Redesigning a helical minibinder against a Marispirochaeta CYTH domain-containing protein

The binder covered a patch of beta strands and adjoining loops on a CYTH domain-containing protein from Marispirochaeta, where many charged side chains lay among a few leucines, valines and prolines. The binder itself was a 69-residue design with three helices.

Target sequence: MSMEIEIKAWVDDPPLIEERLREKFGDALPVSKDDVYYETDGRFPGLNTLRLRKSGAKWILTYKDKSLEDGTEINREHETVVEEFEVIDELLRRFGCRKFLEKKKRGLLFSHEDLVIELVHVESLGTFLEIEKVLPVDTLELAGIEAAKKEILAVFDAVGIGRDRIEGRYYSDMLLDL

Starting binder: SLEEDFARLKAQFEAILADPNYSDIKFYAFAKGAMDFFDQQSDPDDPEYRELEARIRQRMREAVERARQ

The predicted pose of the binder on its target:
């Protein structure tokens, strides 16, 4: 389980931003994420996101309470590896959780201090820089959230991404609006 | 390549452990990215890869346990 504080922004020039990220934060690792989202339909109090993520030969079941505050995502996240997609998919369908969205993300992962930084192409949307602070806790006080937001914004400034490029909508909402 | 990415990941792991400013929070941010790497492998039978993954997962569990105290 973890708490995540994330801000993302549109990237107009991916090669340039990649160059700056490598210069400031070093070498990257590849990222490849295929997500299937399920409707919860209010069945799970305090939980509004239910996702199966394909990651190579493994599947990751994620459930979380997502919230959005002034363009900043604040998530309480629980994840576990599952061996068989079809078993979990059938269980969710029997509980009435229908698939409603697929999302595909490919790119580069950088680590810096206590931040996770991803330069990713999201299929059908475009390229984004995602910066998040991930904590092994269930809750974080408001002051800690504001400090994390400030830290994240400083990285956007450092790589030259203006505040006007920050995207406050969830990827899922953007994909459903297509 | 996979070998180059693994060597980089291993070097990053050792550097974090040797950092005099080590913190569970810095480790957890690194470990989240490292888990994505291991989860993306289609055929991860190499004992060295499995050993590093296990070490990282164990330290992640320890970081969560310390945060709860």
């Amino acid at each position: 389980m973890s708490m995540e504080i994330e801000i993302k922004a549109w990237v107009d020039d991916p090669p340039l931003i990649e160059e700056r990220l490598r210069e400031k934060f070093g070498d990257a690792l590849p990222v490849s994420k295929d997500d299937v989202y399920y409707e919860t339909d209010g069945r799970f109090p305090g939980l509004n996101t239910l996702r199966l993520r394909k990651s190579g030969a493994k599947w990751i079941l994620t459930y979380k309470d997502k919230s959005l505050e002034d363009g900043t995502e604040i998530n309480r996240e629980h994840e576990t590896v599952v061996e068989e997609f079809e078993v979990i998919d059938e269980l969710l369908r029997r509980f009435g959780c229908r698939k409603f969205l697929e999302k595909k993300k490919r790119g580069l992962l950088f680590s810096h201090e206590d931040l996770v930084i991803e330069l990713v192409h999201v299929e059908s949307l475009g390229t984004f820089l995602e910066i998040e602070k991930v904590l092994p806790v269930d809750t974080l006080e408001l002051a800690g959230i504001e400090a994390a937001k400030k830290e994240i914004l400083a990285v956007f400034d450092a790589v030259g991404i203006g505040r006007d490029r920050i995207e406050g909508r969830y990827y899922s909402d953007m994909l459903l609006d297509l | 390549s996979l070998e180059e990415d693994f060597a980089r990941l291993k070097a990053q792991f050792e550097a974090i452990l040797a950092d005099p400013n080590y913190s569970d929070i810095k480790f957890y941010a690194f470990a989240k990215g490292a888990m994505d790497f291991f989860d993306q492998q289609s055929d991860p039978d190499d004992p060295e890869y499995r050993e590093l993954e296990a070490r990282i997962r164990q330290r992640m569990r320890e970081a969560v346990e310390r945060a709860r105290q």

All structures and outcomes here came from comparing computed models, and none was measured. Each trial made substitutions in the working design, meaning the best binder up to that point, and was judged against it.

Putting K26P and K32Q into the binder in trial 1 lowered its predicted affinity. On helix 2, Lys26 had formed a salt bridge with target Glu113, while Lys32 had paired with target Glu4 and rested against Val134. The variant could not be placed reliably. Losing both positive charges may explain that, though proline also strains a helix.

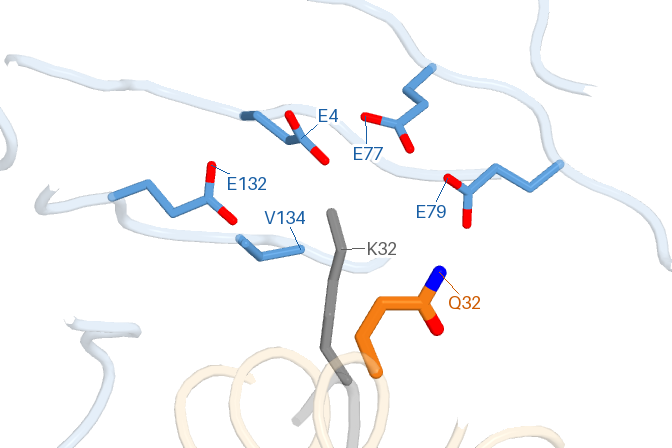
K32Q overlaid on the earlier pose near target Glu4 and Val134, with the old side chain gray, the new one orange and target residues blue. In every panel, a dashed line is a polar contact in that particular model; only those that persist from model to model count as bonds in the text.

Trial 2, with D5E, A29L and K32F, was probably a worse binder. Asp5 on helix 1 had lain against target Leu29 and Pro30, and Ala29 on helix 2 against target Asp114. No dependable pose emerged. Leucine may have crowded that aspartate, and phenylalanine could not replace the Lys32 salt bridge.

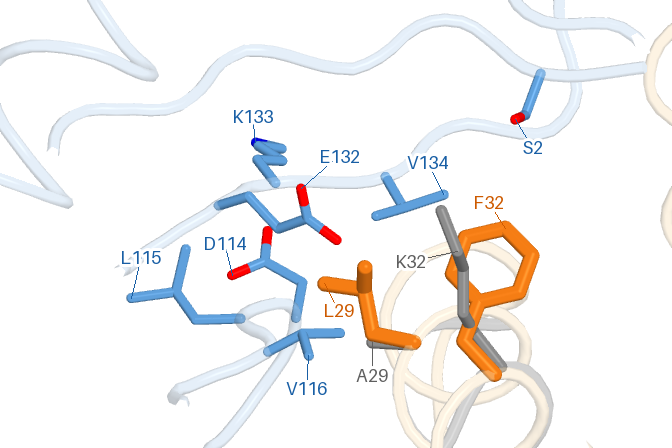
K32F and A29L overlaid on the earlier pose near target Asp114 and Val134.

For R8M and Q12I in trial 3, the binding outlook was likely negative. Both sat on helix 1, where Arg8 had paired with target Asp27 and Gln12 had only grazed Asp27 and Leu29. The new contacts were unresolved, but two hydrophobic side chains seemed a poor match for an acidic loop.

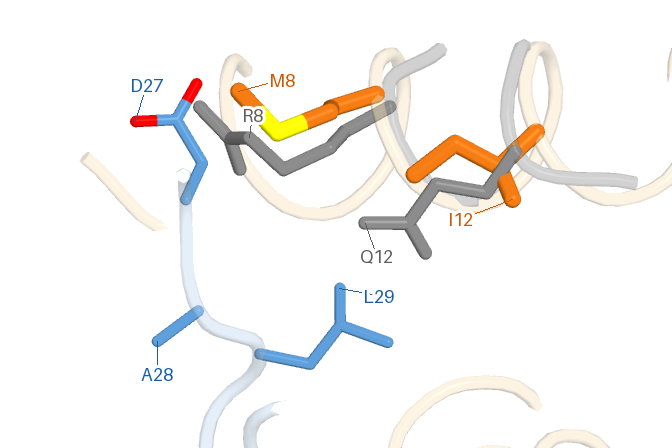
R8M and Q12I overlaid on the earlier pose near target Asp27, Ala28 and Leu29.

Trial 4 combined D5S, K26W and F38Y, and the computed verdict was destabilizing for binding. Serine shortened the binder's side chain beside target Pro30, tryptophan removed the charge facing target Glu113, and Phe38 on helix 2 had hardly reached target Lys58. With the pose uncertain, no single substitution could be blamed.

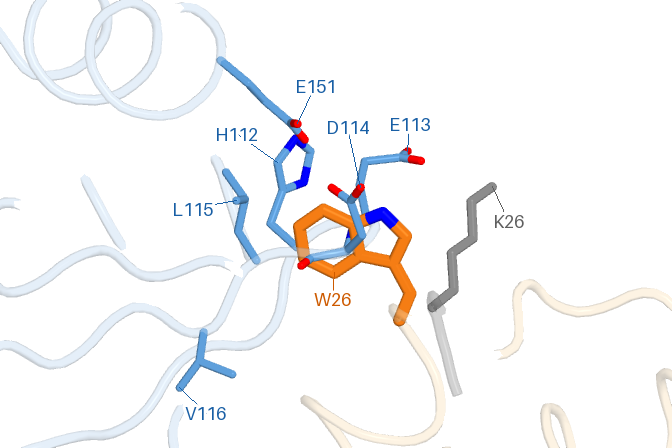
K26W overlaid on the earlier pose near target Glu113 and Asp114.

With R8K, A29R and Q40W in trial 5, predicted affinity fell. Gln40 on helix 2 had hydrogen-bonded to the backbone of target Pro30 and touched Val31 and Ser32. The model gave no trustworthy placement. Lysine kept the charge at binder position 8, but tryptophan and arginine may have been too bulky for their sites.

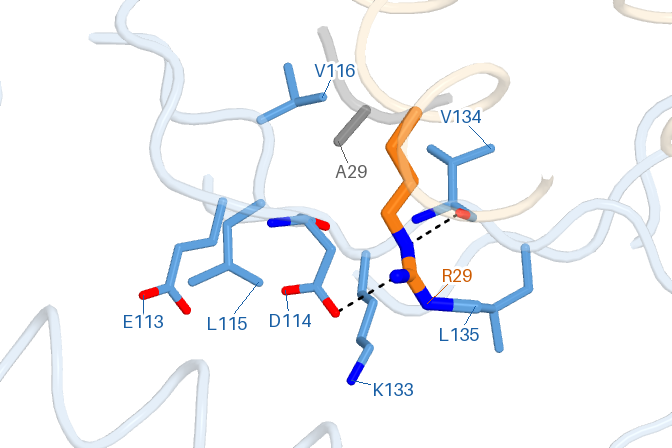
A29R near target Glu113, Asp114 and Val134.

Trial 6 introduced R8K, G33L and E53L, probably making a worse binder. Gly33 on helix 2 had just brushed target Leu109, and Glu53 on helix 3 had paired with target Lys58. The variant found no clear pose. Leucine could not keep that salt bridge, and may not have fitted where glycine had been.

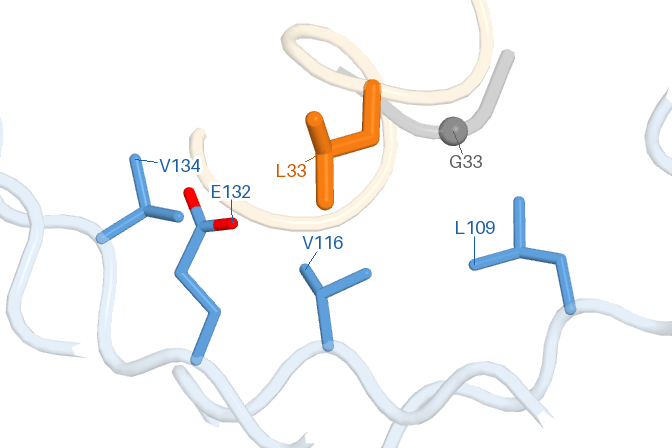
G33L near target Leu109, Val116 and Val134.

The outlook for K26Y and D36E in trial 7 was likely negative for binding. Asp36 on helix 2 had sat between an attractive target Lys33 and a repulsive target Glu118. Glutamate kept its charge with a longer reach, while tyrosine gave up the pairing with target Glu113. Either could have caused the uncertain placement.

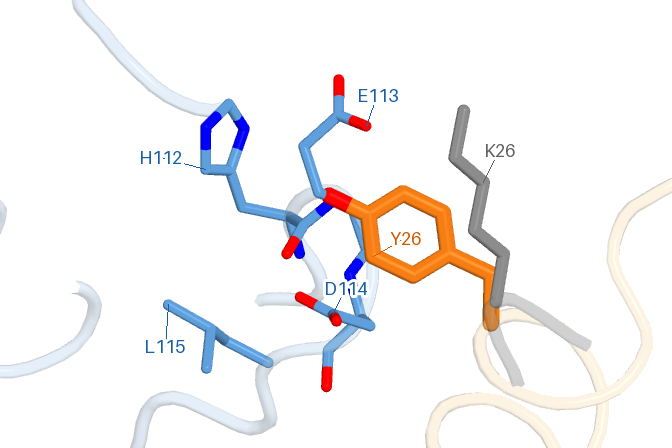
K26Y overlaid on the earlier pose near target Glu113 and Asp114.

K32F, G33T and E53H, in trial 8, were predicted to destabilize binding, and the pose was unresolved. They removed the binder's charged partners for target Glu4 and Lys58, and put threonine, a poor helix former, next to target Leu109.

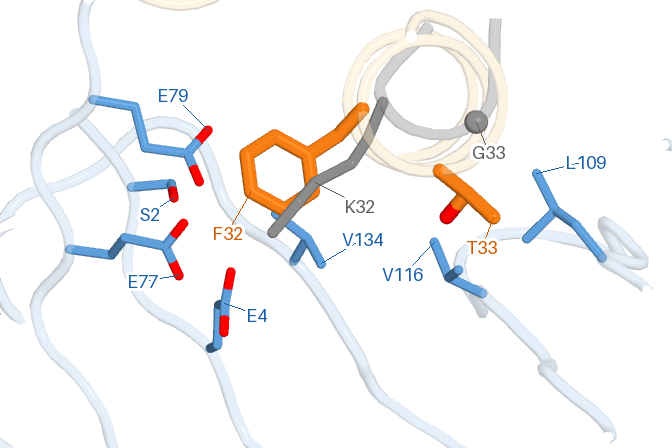
K32F and G33T overlaid on the earlier pose near target Glu4, Leu109 and Val134.

When A29R and R68M went in for trial 9, modelled affinity dropped. Arg68, at the end of helix 3, had made only glancing contact with target Met1, so suspicion fell on binder position 29. Arginine complemented target Asp114 in charge but may have lacked room. No reliable pose was available to check this, and the starting binder remained the working design.

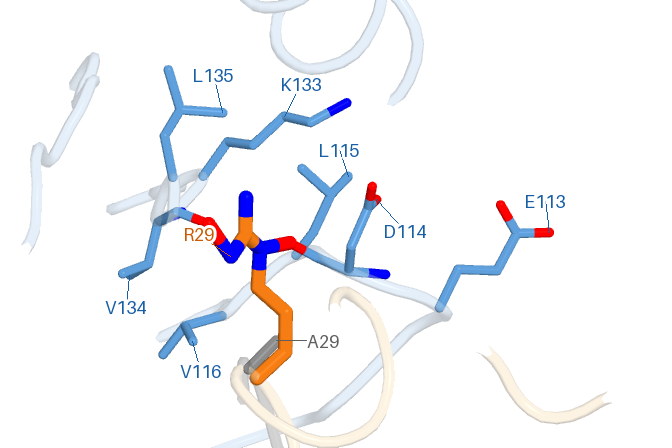
A29R near target Asp114, Lys133 and Val134.

Trial 10, with I16M, F30L and F38Y, was probably a far better binder. Position 16 on helix 1 had no lasting target contact before or after, Leu30 on helix 2 skimmed target Ser111 as phenylalanine had, and Tyr38 lost a faint touch on target Lys58. Those contacts did not explain the gain, so the effect may have come through the binder's own packing.

Elsewhere, binder Leu2 and Leu9 settled against target Pro30 and Leu29, respectively. Binder Asp36 traded target Lys33 for Arg53 and escaped the repulsion from Glu118, while binder Tyr28 left target Leu135. All three substitutions entered the working design.

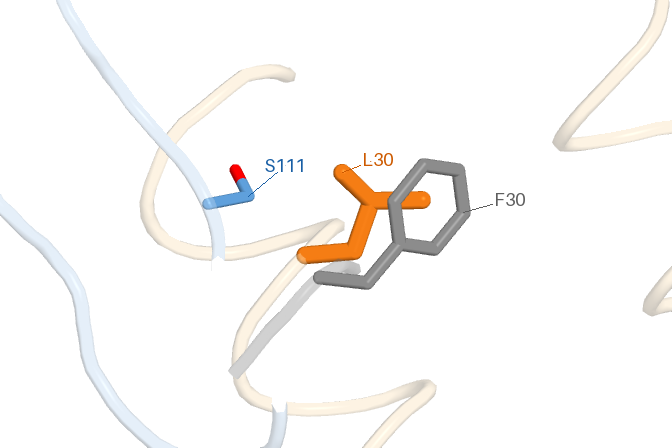
F30L beside target Ser111.

For I25S and D39L in trial 11, the binding outlook was likely positive. Both were on helix 2. Ile25 had simply leaned on target Asp114, whereas serine kept that contact and added a hydrogen bond, as suits a carboxylate. Leu39 gave up the aspartate's hydrogen bond to target Ser55 but still rested against it, perhaps avoiding the cost of partly burying a charge.

Binder Tyr28 regained target Leu135 and binder Glu53 regained its salt bridge to target Lys58, although binder Leu2 and Arg57 slipped off target Pro30 and Val81. Both substitutions were carried forward.

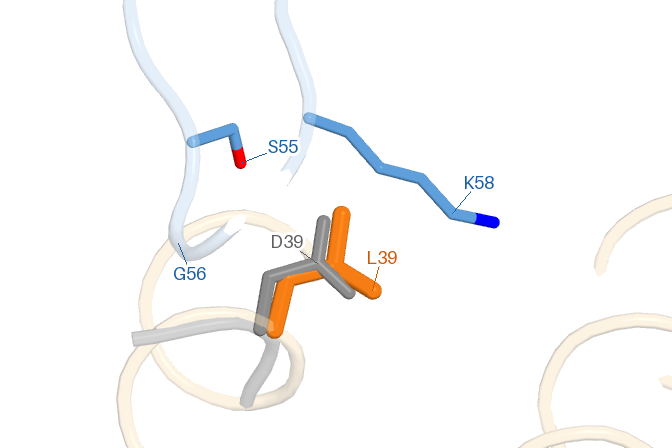
D39L near target Ser55, Gly56 and Lys58.

Trial 12 made L30F and Y49D, with a computed verdict of stabilizing for binding. The restored Phe30 now lay firmly against target Ser111, which suggested that leucine had not been essential to the earlier gain. Position 49 on helix 3 had no persistent target contact as either residue.

Binder Tyr28 gained a hydrogen bond to the backbone of target Met1, and binder Gln40 reached target Ser55. Against that, binder Asp5 and Ser25 stopped packing against target Leu29 and Asp114, and binder Arg57 approached the like-charged target Lys58. This variant became the working design.

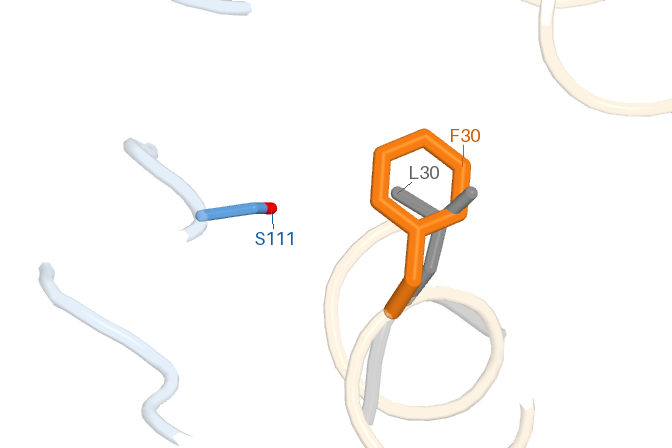
L30F beside target Ser111.

Adding K26L and A29Y in trial 13 sharply lowered predicted affinity and left no credible pose. Leucine removed the salt bridge to target Glu113, and tyrosine put a large ring where alanine had fitted against target Asp114. Both probably clashed with the needs of this acidic loop.

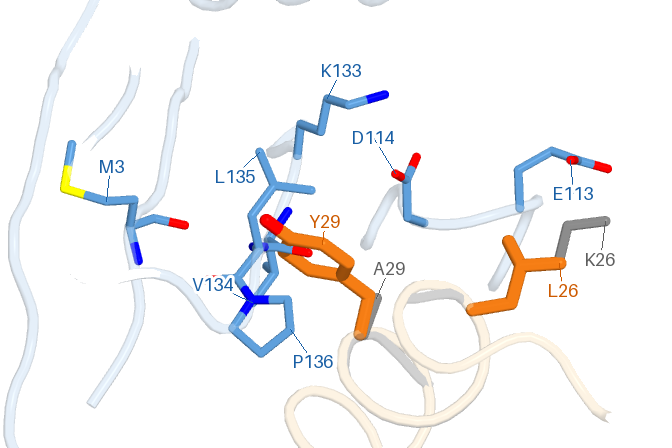
K26L and A29Y overlaid on the earlier pose near target Glu113 and Asp114.

Trial 14, with Y28K and L39M, was probably a far worse binder. Tyr28 on helix 2 had nestled against target Ser2, Val134 and Pro136 while bonding to the Met1 backbone. The binder now took a different pose, with Lys28 only grazing target Glu79 and Thr80, and Met39 grazing target Glu83 instead of resting on Ser55. Losing the aromatic anchor seemed the likelier cause, since leucine to methionine is a mild change.

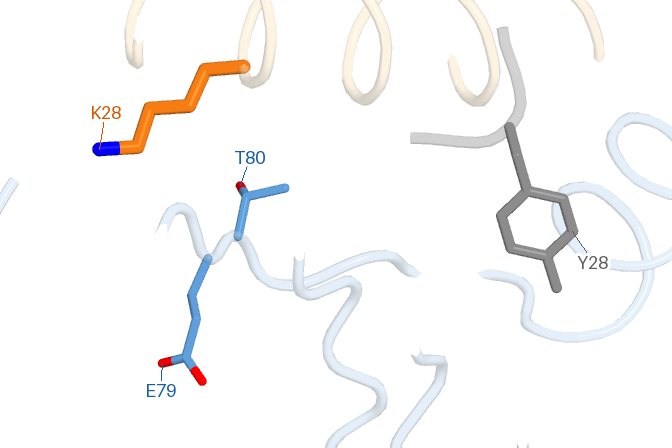
Y28K near target Glu79 and Thr80, with the earlier binder overlaid on the variant's pose.

The outlook for R57F and A67I in trial 15 was likely very negative for binding. On helix 3, Arg57 had sat near the positive target Lys58, and Ala67 had lightly touched target Pro136 and Val137. Removing a repulsion might have been expected to help, yet the model could not place the variant with confidence. The old contacts did not account for this.

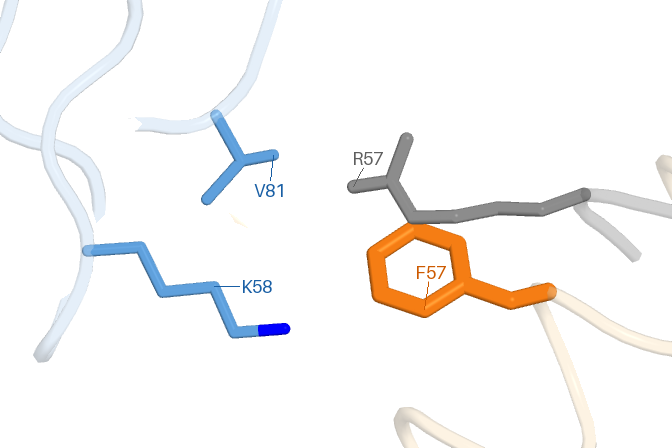
R57F overlaid on the earlier pose near target Lys58 and Val81.

K26P and A63V, in trial 16, were predicted to be strongly destabilizing for binding. The pose shifted, and Pro26 lay against target Tyr63 and His78, where lysine had paired with Glu113. Val63 on helix 3 lost the alanine's contact with target Pro136, and binder Arg8 let go of target Asp27 and the Ala28 backbone. The missing charge or a distorted helix may have dislodged the binder.

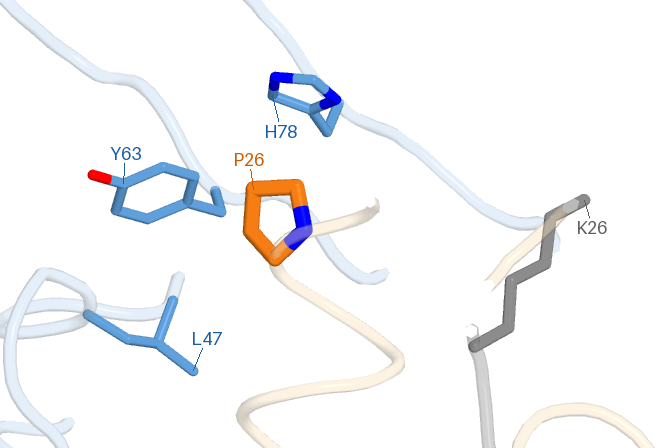
K26P near target Leu47, Tyr63 and His78, with the earlier binder overlaid on the variant's pose.

The best design overall came from trial 12 and carried I16M, I25S, F38Y, D39L and Y49D. It was predicted to bind far better than the start, with a confidently modelled interface.

Final binder: SLEEDFARLKAQFEAMLADPNYSDSKFYAFAKGAMDFYLQQSDPDDPEDRELEARIRQRMREAVERARQ

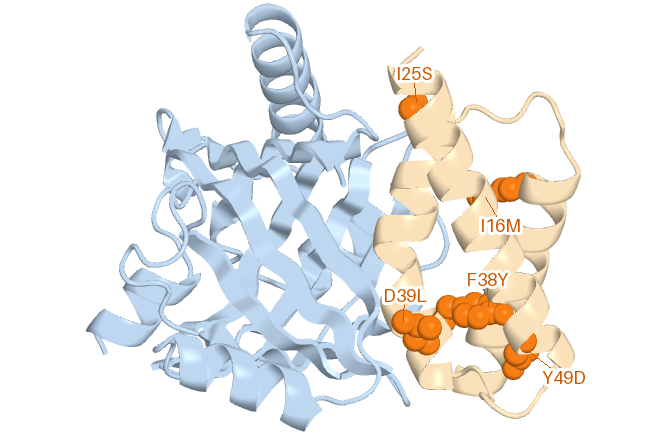
The final complex, with the target pale blue, the binder pale orange and side chains differing from the start shown as orange spheres.

No substitution was tested alone, so the lessons are inferences. The predictions favored matched charges across the interface: binder Arg8 with target Asp27, Lys26 with Glu113, Lys32 with Glu77 and Glu79, Asp36 with Arg53, Glu53 with Lys58, and Arg68 with Asp138. They also favored an aromatic binder Tyr28 against target Val134 and Pro136, supported by binder Ala63 and Val64, and hydrophobic binder Leu2, Leu9 and Phe37 over target Leu29 and Pro30. Binder Phe30 suited target Ser111, while Leu39 and Gln40 fitted beside target Ser55. Serine at binder position 25 accompanied a gain, though its hydrogen bond was not among the final contacts.

The changes to avoid, by these predictions, were uncharged replacements for binder Lys26, Lys32 or Glu53, larger side chains at binder Ala29 or Gly33, replacement of Arg8 or Tyr28, and proline within helix 2.